# A nanobody interface on a bacterial Rieske domain

The surface covered on this bacterial Rieske domain-containing protein comprises its N-terminal strand, a neighboring strand, and an adjacent patch of acidic and polar residues. The binder is a 125-residue nanobody, numbered sequentially rather than by an antibody scheme. All structures and binding outcomes here are computational estimates, and none has been measured.

Target sequence: MIVPLCSKEDFTENSMLEIVHDGHSYLVAKVEDEFFVVDNMCSHEDSELILGCLKDKTIKCSLHGSYFDLETGEALNEPADEPIKAYKTFMKDNNICIEL

Starting nanobody: QVQLVESGGGVVQTGDSLMLSCTVSGHISDITEMGWFRQTPRKQREFVAAIYIEFNVLIYGNSVKGRFTVSRDNAKNMVYLRMNSLKPEDTAVYFCAVDVGDDEIGIGVNRFDYWGQGTQVTVSS

Modelled complex:
């Protein structure tokens, strides 16, 4: 099932939006001209990634400073050692979508 | 024609919670998106939160960072904004808005066809 989350026109330069669908929270991030969708929860702590910071194609968790790769979801440094889920993005017109 | 009436605004203290309501009436069958914006004097309206109805997708503005929750009651044609951990920076007139007839989602002010008159929220220090 392809679900539209938001419009590419809703972002400024490097910015993020929290999207909730079916009780699940997603982080949608724009980095330059690319868009990434990951789970909005840090795998190390019950902390929302929307509260963190973008750095290039990574997201820094606000609680412990772990970085996650936005394309793969991989944890890049301790204390996090498990990935977050990264979703394949699809564009339909101006809509950023994921397949669920 | 769609008519929107906001309620629930008022004066609260920093750290308080408040719930705003918006009653939607009239030609509601074509509504595709419902949302909340806010405005302070001398600033443009700022997106707060919205619901894209077809997929029940909730969109939150970055300034509210997990503090606000948007929801709706289909049976009563109402949309709500629950605001937790309120700050003085949240002081504004809050507007309910709806978009009709378009497949595309979006949070820009120009996307929304009908607007309420607004309700004042004031957060004291």
């Amino acid at each position: 099932m392809i679900v539209p989350l938001c419009s590419k026109e809703d972002f400024t330069e490097n910015s993020m939006l929290e999207i909730v669908h079916d009780g699940h929270s997603y982080l949608v991030a724009k980095v330059e001209d690319e868009f990434f969708v990951v789970d909005n929860m840090c795998s190390h702590e019950d902390s929302e990634l929307i509260l963190g910071c973008l750095k290039d194609k990574t997201i820094k968790c606000s609680l412990h400073g772990s970085y996650f790769d936005l394309e793969t979801g991989e944890a890049l440094n301790e204390p996090a050692d498990e990935p977050i889920k990264a979703y394949k993005t699809f564009m339909k017109d101006n809509n950023i979508c994921i397949e669920l | 024609q769609v008519q929107l009436v906001e309620s629930g605004g008022g004066v609260v203290q920093t750290g308080d919670s408040l719930m705003l309501s918006c009653t939607v009436s009239g030609h509601i069958s074509d509504i595709t998106e419902m949302g909340w914006f806010r405005q302070t004097p001398r600033k443009q309206r700022e997106f707060v939160a919205a619901i894209y109805i077809e997929f029940n997708v909730l969109i939150y503005g970055n300034s509210v960072k997990g503090r606000f929750t948007v929801s709706r009651d289909n049976a009563k044609n109402m949309v709500y904004l629950r605001m937790n951990s309120l700050k003085p920076e949240d002081t504004a007139v809050y507007f309910c808005a709806v978009d009709v007839g378009d497949d595309e989602i979006g949070i820009g002010v120009n996307r929304f066809d009908y607007w309420g008159q607004g309700t004042q929220v004031t957060v004291s220090s």

Initially, binder residues 55 to 60, in and just beyond CDR2, contact target Pro4, Leu5 and the strand from Glu18 to His21. The binder's CDR3 reaches target Pro4 to Cys6 and Asp10. Each design adds mutations to the running best, at first the starting nanobody, and is compared with it.

## The paired strands and CDR3

With F55Y, L58F and I59E in place, the target is predicted to be engaged far worse than by the running best. In the parent, binder Phe55 rests on target Pro4, Leu58 pairs its backbone with target Val20, and Ile59 lies against target Ile19. The variant has no reliable pose, so its contacts are unknown, but a carboxylate facing Ile19 is a plausible liability.

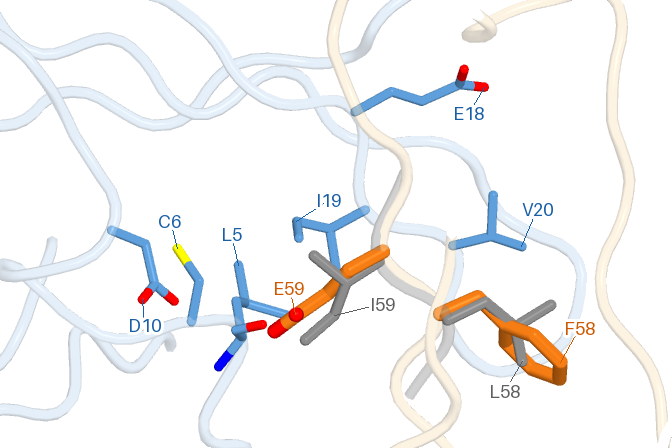
I59E and L58F, overlaid on the earlier pose near target Glu18, Ile19 and Val20, with old side chains gray, new ones orange and target residues blue. Here and below, any dashes link polar atoms that lie close in one sampled model; the text goes by what most predictions agree on, which may be fewer bonds.

If F55L, I105T and I107K are introduced, the predicted verdict is severe impairment. Binder Ile105 originally covers target Pro4, Leu5 and Cys6, while Ile107 lies on target Asp10 and hydrogen-bonds to it through the backbone. No dependable complex emerges, perhaps because nonpolar surface is stripped from both loops.

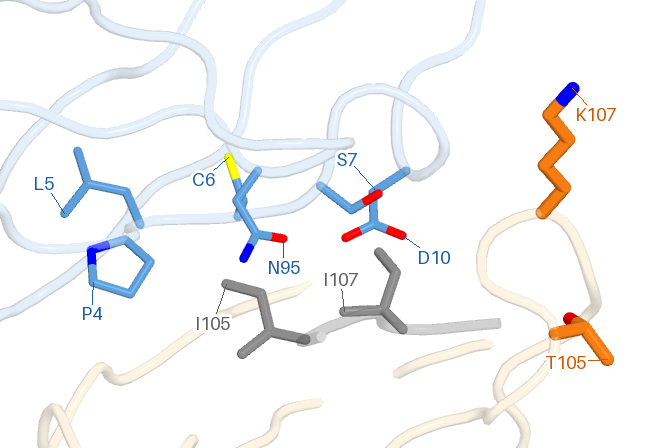
I105T and I107K, overlaid on the earlier pose near target Pro4, Cys6 and Asp10.

The predicted effect of F55Y, I105K and I107K is strongly detrimental, and the binder's placement is uncertain. Lysine might seem to complement target Asp10, but at binder position 105 it brings charge to a largely nonpolar patch.

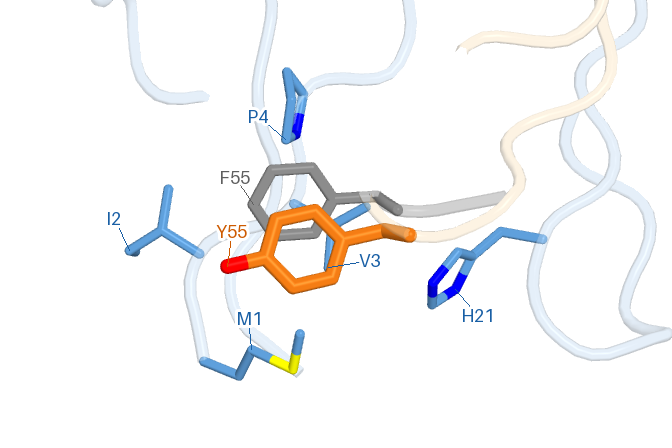
F55Y, overlaid on the earlier pose near target Met1, Pro4 and His21.

For F55I, N56S and L58E, the expectation is much weaker binding, without a settled pose. Binder Asn56 only grazes the target, so the likelier costs are losing the ring against target Pro4 and putting an acid against target Val20.

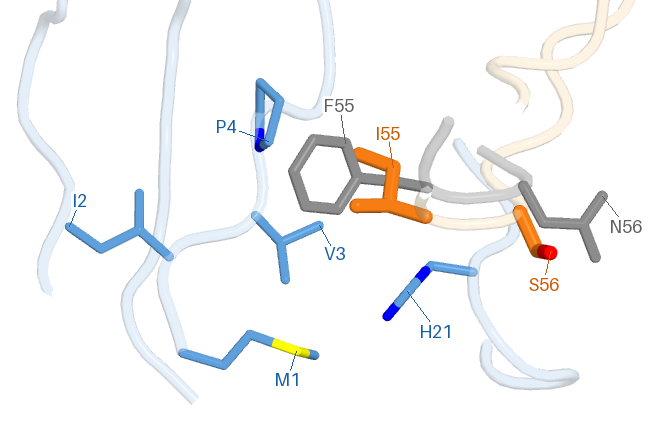
F55I and N56S near target Met1, Pro4 and His21.

The V57E, E104Q and I107V variant shows sharply reduced predicted binding and no reliable pose. E104Q removes a binder charge near target Asp93, which might be expected to help. However, V57E places a carboxylate where valine sits against target Leu5 and His21, and burying it could be costly.

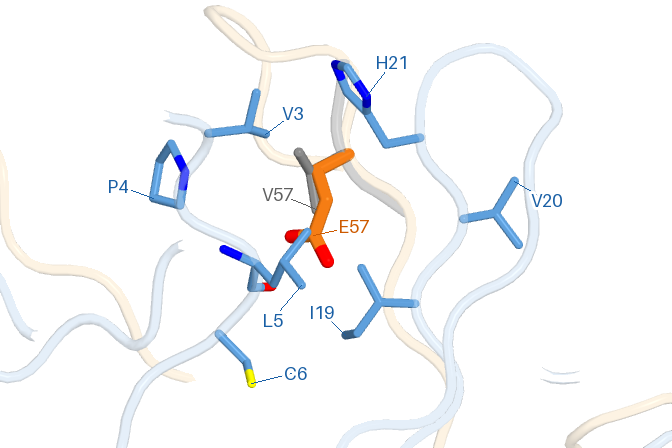
V57E, overlaid on the earlier pose near target Leu5 and His21.

## The N-terminal strand and the acidic patch

With Y52S, F55W and G108S in place, modelled engagement is far poorer, and the binder finds no clear position. Binder Tyr52 and Gly108 make only glancing contact with target Pro4 and Asp10, respectively. Suspicion therefore falls on tryptophan, which may be too bulky beside Pro4.

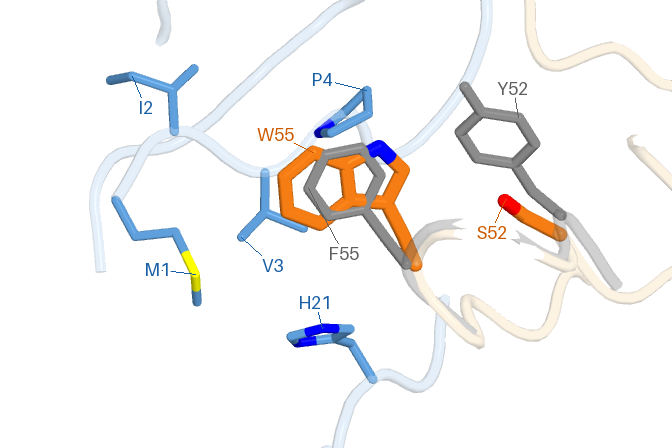
F55W and Y52S near target Met1, Pro4 and His21.

If F55Y, I105V and I107V are introduced, the predicted verdict is impairment, though of a milder kind. The pose remains uncertain. All are conservative mutations, but valine at binder position 105 may be too short to cover target Pro4 through Cys6.

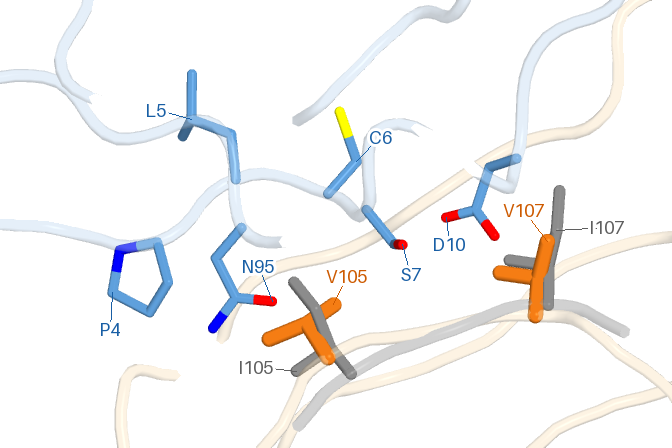
I105V and I107V near target Pro4, Cys6 and Asp10.

The computed effect of F55K, I107V and G108F is strongly unfavorable. A flexible cation replaces the binder's ring on target Pro4, and a large ring replaces glycine beside target Asp10. Without a trustworthy pose, these possible causes cannot be separated.

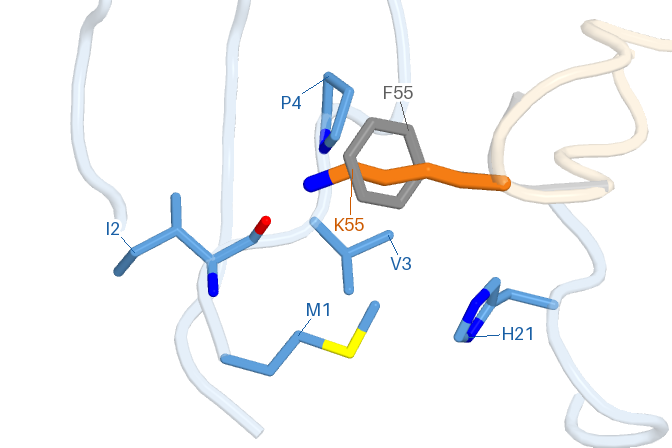
F55K, overlaid on the earlier pose near target Pro4 and His21.

For F55H, D103E and G106Q, much weaker binding is predicted, again with no dependable complex. Histidine offers target Pro4 a smaller, more polar ring. Binder Asp103 only brushes target Asn95, as Gly106 does target Ser7 and Asp10, and longer side chains might crowd these sites.

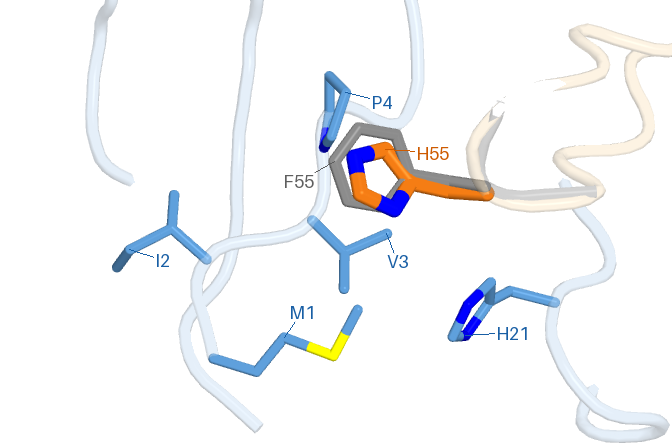
F55H, overlaid on the earlier pose near target Pro4 and His21.

The F55Y, E104D and G108K variant shows improved predicted binding and becomes the running best. Binder Tyr55 keeps the Pro4 contact and the backbone hydrogen bond to target His21, and also reaches target Met1. Binder Lys108 hydrogen-bonds to the backbone of target Glu9, while Asp104 remains near the like-charged target Asp93. No single mutation can be credited, but the earlier losses involving F55Y probably owe more to its companions.

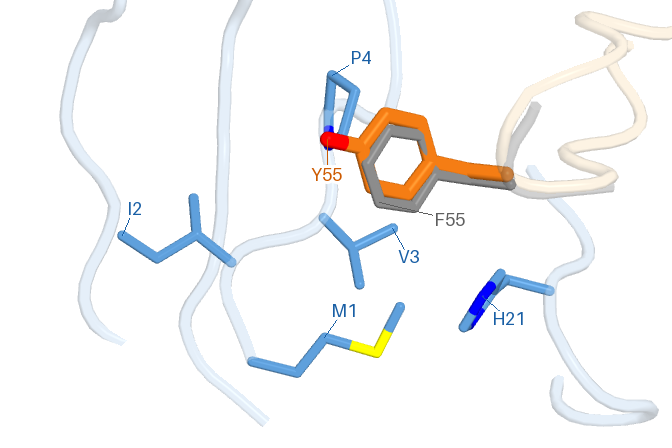
F55Y near target Met1, Pro4 and His21.

With G106S, I107V and R111K in place, the target is predicted to be engaged better still, and all three are carried forward. Binder Ser106 turns a marginal contact into a hydrogen bond with target Asp10. Binder Val107 loses isoleucine's contact with target Leu17 but retains the packing and backbone bond to Asp10, suggesting that valine suffices here. Binder Lys111 just reaches target Glu9. Elsewhere, binder Ile105 gains contact with target Asn95, although Asp104 comes near the like charge of Glu9.

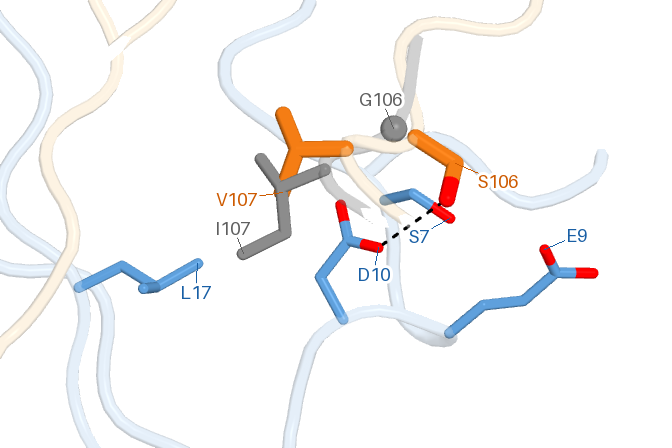
I107V and G106S near target Ser7, Glu9, Asp10 and Leu17.

## The groove at Leu5 and His21

If V57W, D103N and V107K are introduced, binding is predicted to be severely impaired, and no reliable pose results. Tryptophan may overfill the space that binder Val57 occupies against target Leu5 and His21. Binder residues 103 and 107 bond to target Asn95 and Asp10 through their backbones, so new side chains do not necessarily strengthen those links.

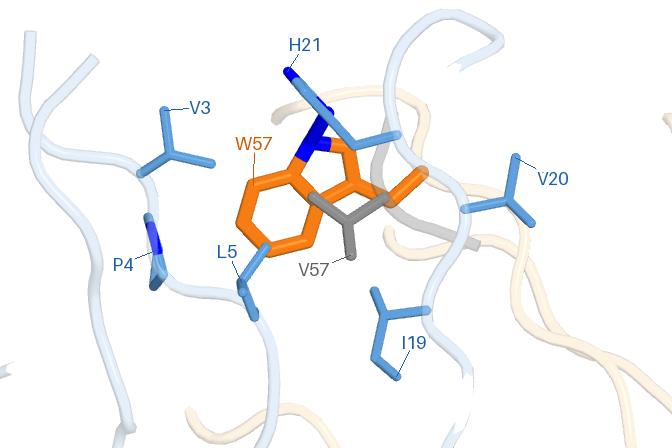
V57W near target Leu5, Ile19 and His21.

The predicted effect of V57D, L58K and D104H is strongly detrimental, leaving the pose unresolved. D104H removes a binder acid near target Glu9, but the other mutations put charges against target Leu5 and Val20. This is consistent with the paired strands needing nonpolar side chains.

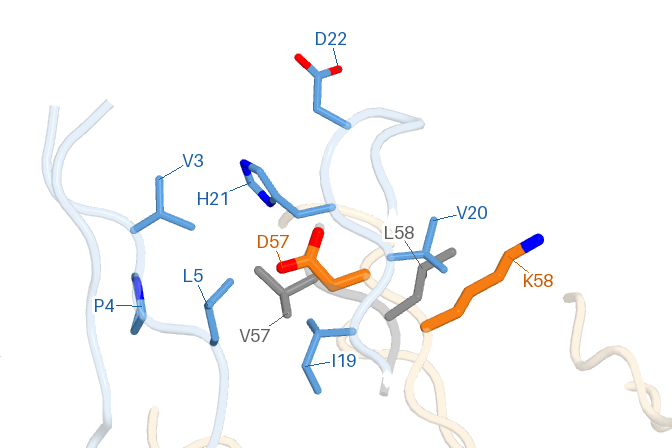
V57D and L58K, overlooking target Leu5, Val20 and His21.

## The rim and the Asn95 contact

For E33R, N56D and D102S, the prediction is better binding, and this design becomes the running best. Binder positions 33 in CDR1 and 102 in CDR3 have no stable target contact before or after. Binder Asp56 skims target Val20 and His21, as asparagine does, and now also Asp22. These contacts do not explain the gain, although a less negative binder might suit this acidic target.

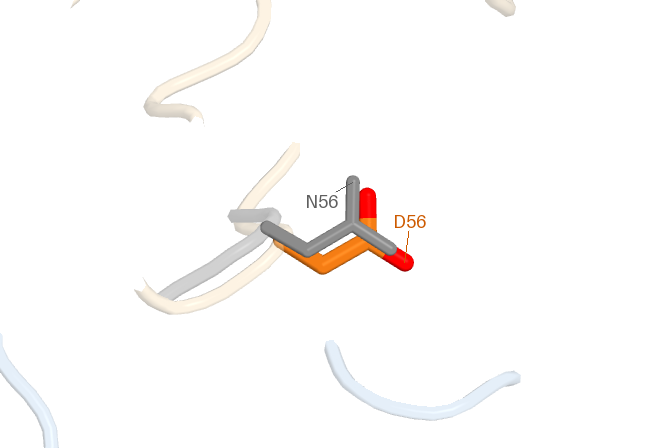
N56D, with no target residue close enough to be drawn.

The D30G, Y52E and D99A variant shows improved predicted binding and is carried forward. Binder positions 30 and 99 remain without steady target contacts, and Glu52 gives up the tyrosine's packing on target Pro4. Meanwhile, binder Tyr60 regains contact with target Val20, and Asp103 settles against target Asp93 despite their like charges. The benefit may be indirect, through loop shape or overall charge.

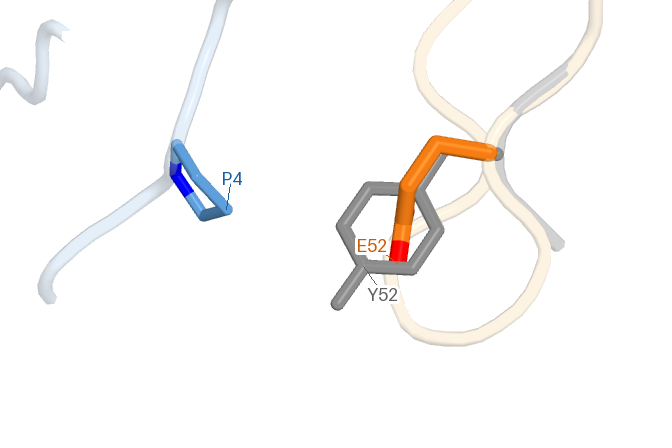
Y52E near target Pro4.

With D56N, L58Y and I105M in place, the target is predicted to be engaged worse than by the running best. Binder Asn56 stays peripheral, and Tyr58 preserves the backbone pairing and packing with target Val20. Binder Met105 keeps isoleucine's contacts and adds target Leu5 and Ser7, while Lys111 forms a salt bridge with target Glu9. Against this, binder Tyr60 loses its packing on Val20, Asp103 its packing on target Asp93, and Asp104 its hydrogen bond to target Asn94. The larger side chains may displace their neighbors.

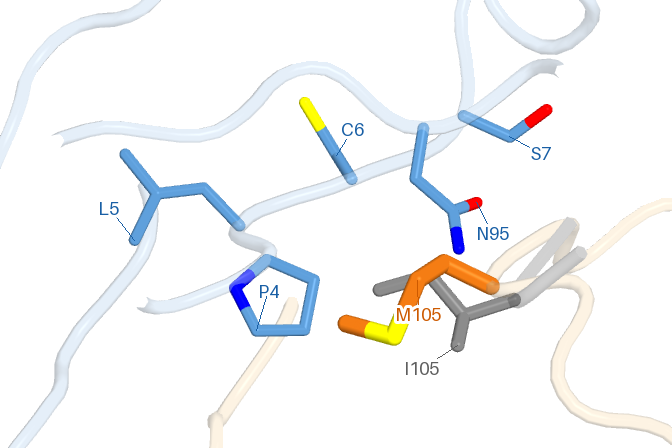
I105M near target Pro4, Leu5, Cys6, Ser7 and Asn95.

## The complete interface

The best design overall is the one completed by D30G, Y52E and D99A. It also carries E33R, F55Y, N56D, D102S, E104D, G106S, I107V, G108K and R111K. Its interface is modelled with confidence, and its predicted binding is far better than the starting nanobody's.

Final nanobody: QVQLVESGGGVVQTGDSLMLSCTVSGHISGITRMGWFRQTPRKQREFVAAIEIEYDVLIYGNSVKGRFTVSRDNAKNMVYLRMNSLKPEDTAVYFCAVAVGSDDISVKVNKFDYWGQGTQVTVSS

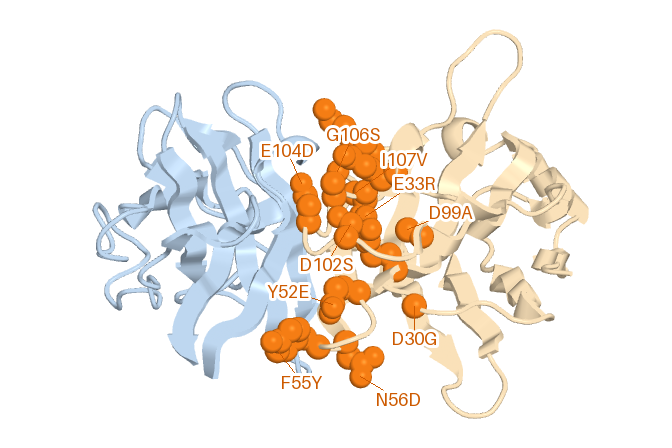
The final complex, with the target pale blue, the binder pale orange and side chains that differ from the start as orange spheres.

Because the mutations come in groups, individual preferences remain inferences. Along the strands, the predictions favor binder Tyr55 over target Met1, Val3 and Pro4, a compact Val57 against target Leu5 and His21, and aliphatic Leu58 and Ile59 on target Val20 and Ile19. The backbones of binder Leu58 and Tyr60 pair with target Val20 and Glu18, and framework Lys65 rests on target Leu51.

In CDR3, the predictions favor Ile105 against target Pro4, Cys6 and Asn95, Ser106 and Val107 on target Asp10, and Lys108 reaching target Glu9. Binder Asp103 bonds through its backbone to target Asn95, and Asp104 hydrogen-bonds to target Ser7 and Asn94, so acids are tolerated at this edge.

The predictions argue against charges at binder positions 57 to 59, extra bulk at 57 or 58, lysine at 107, and the tested replacements for Ile105. At position 55, they favor keeping a six-membered aromatic ring.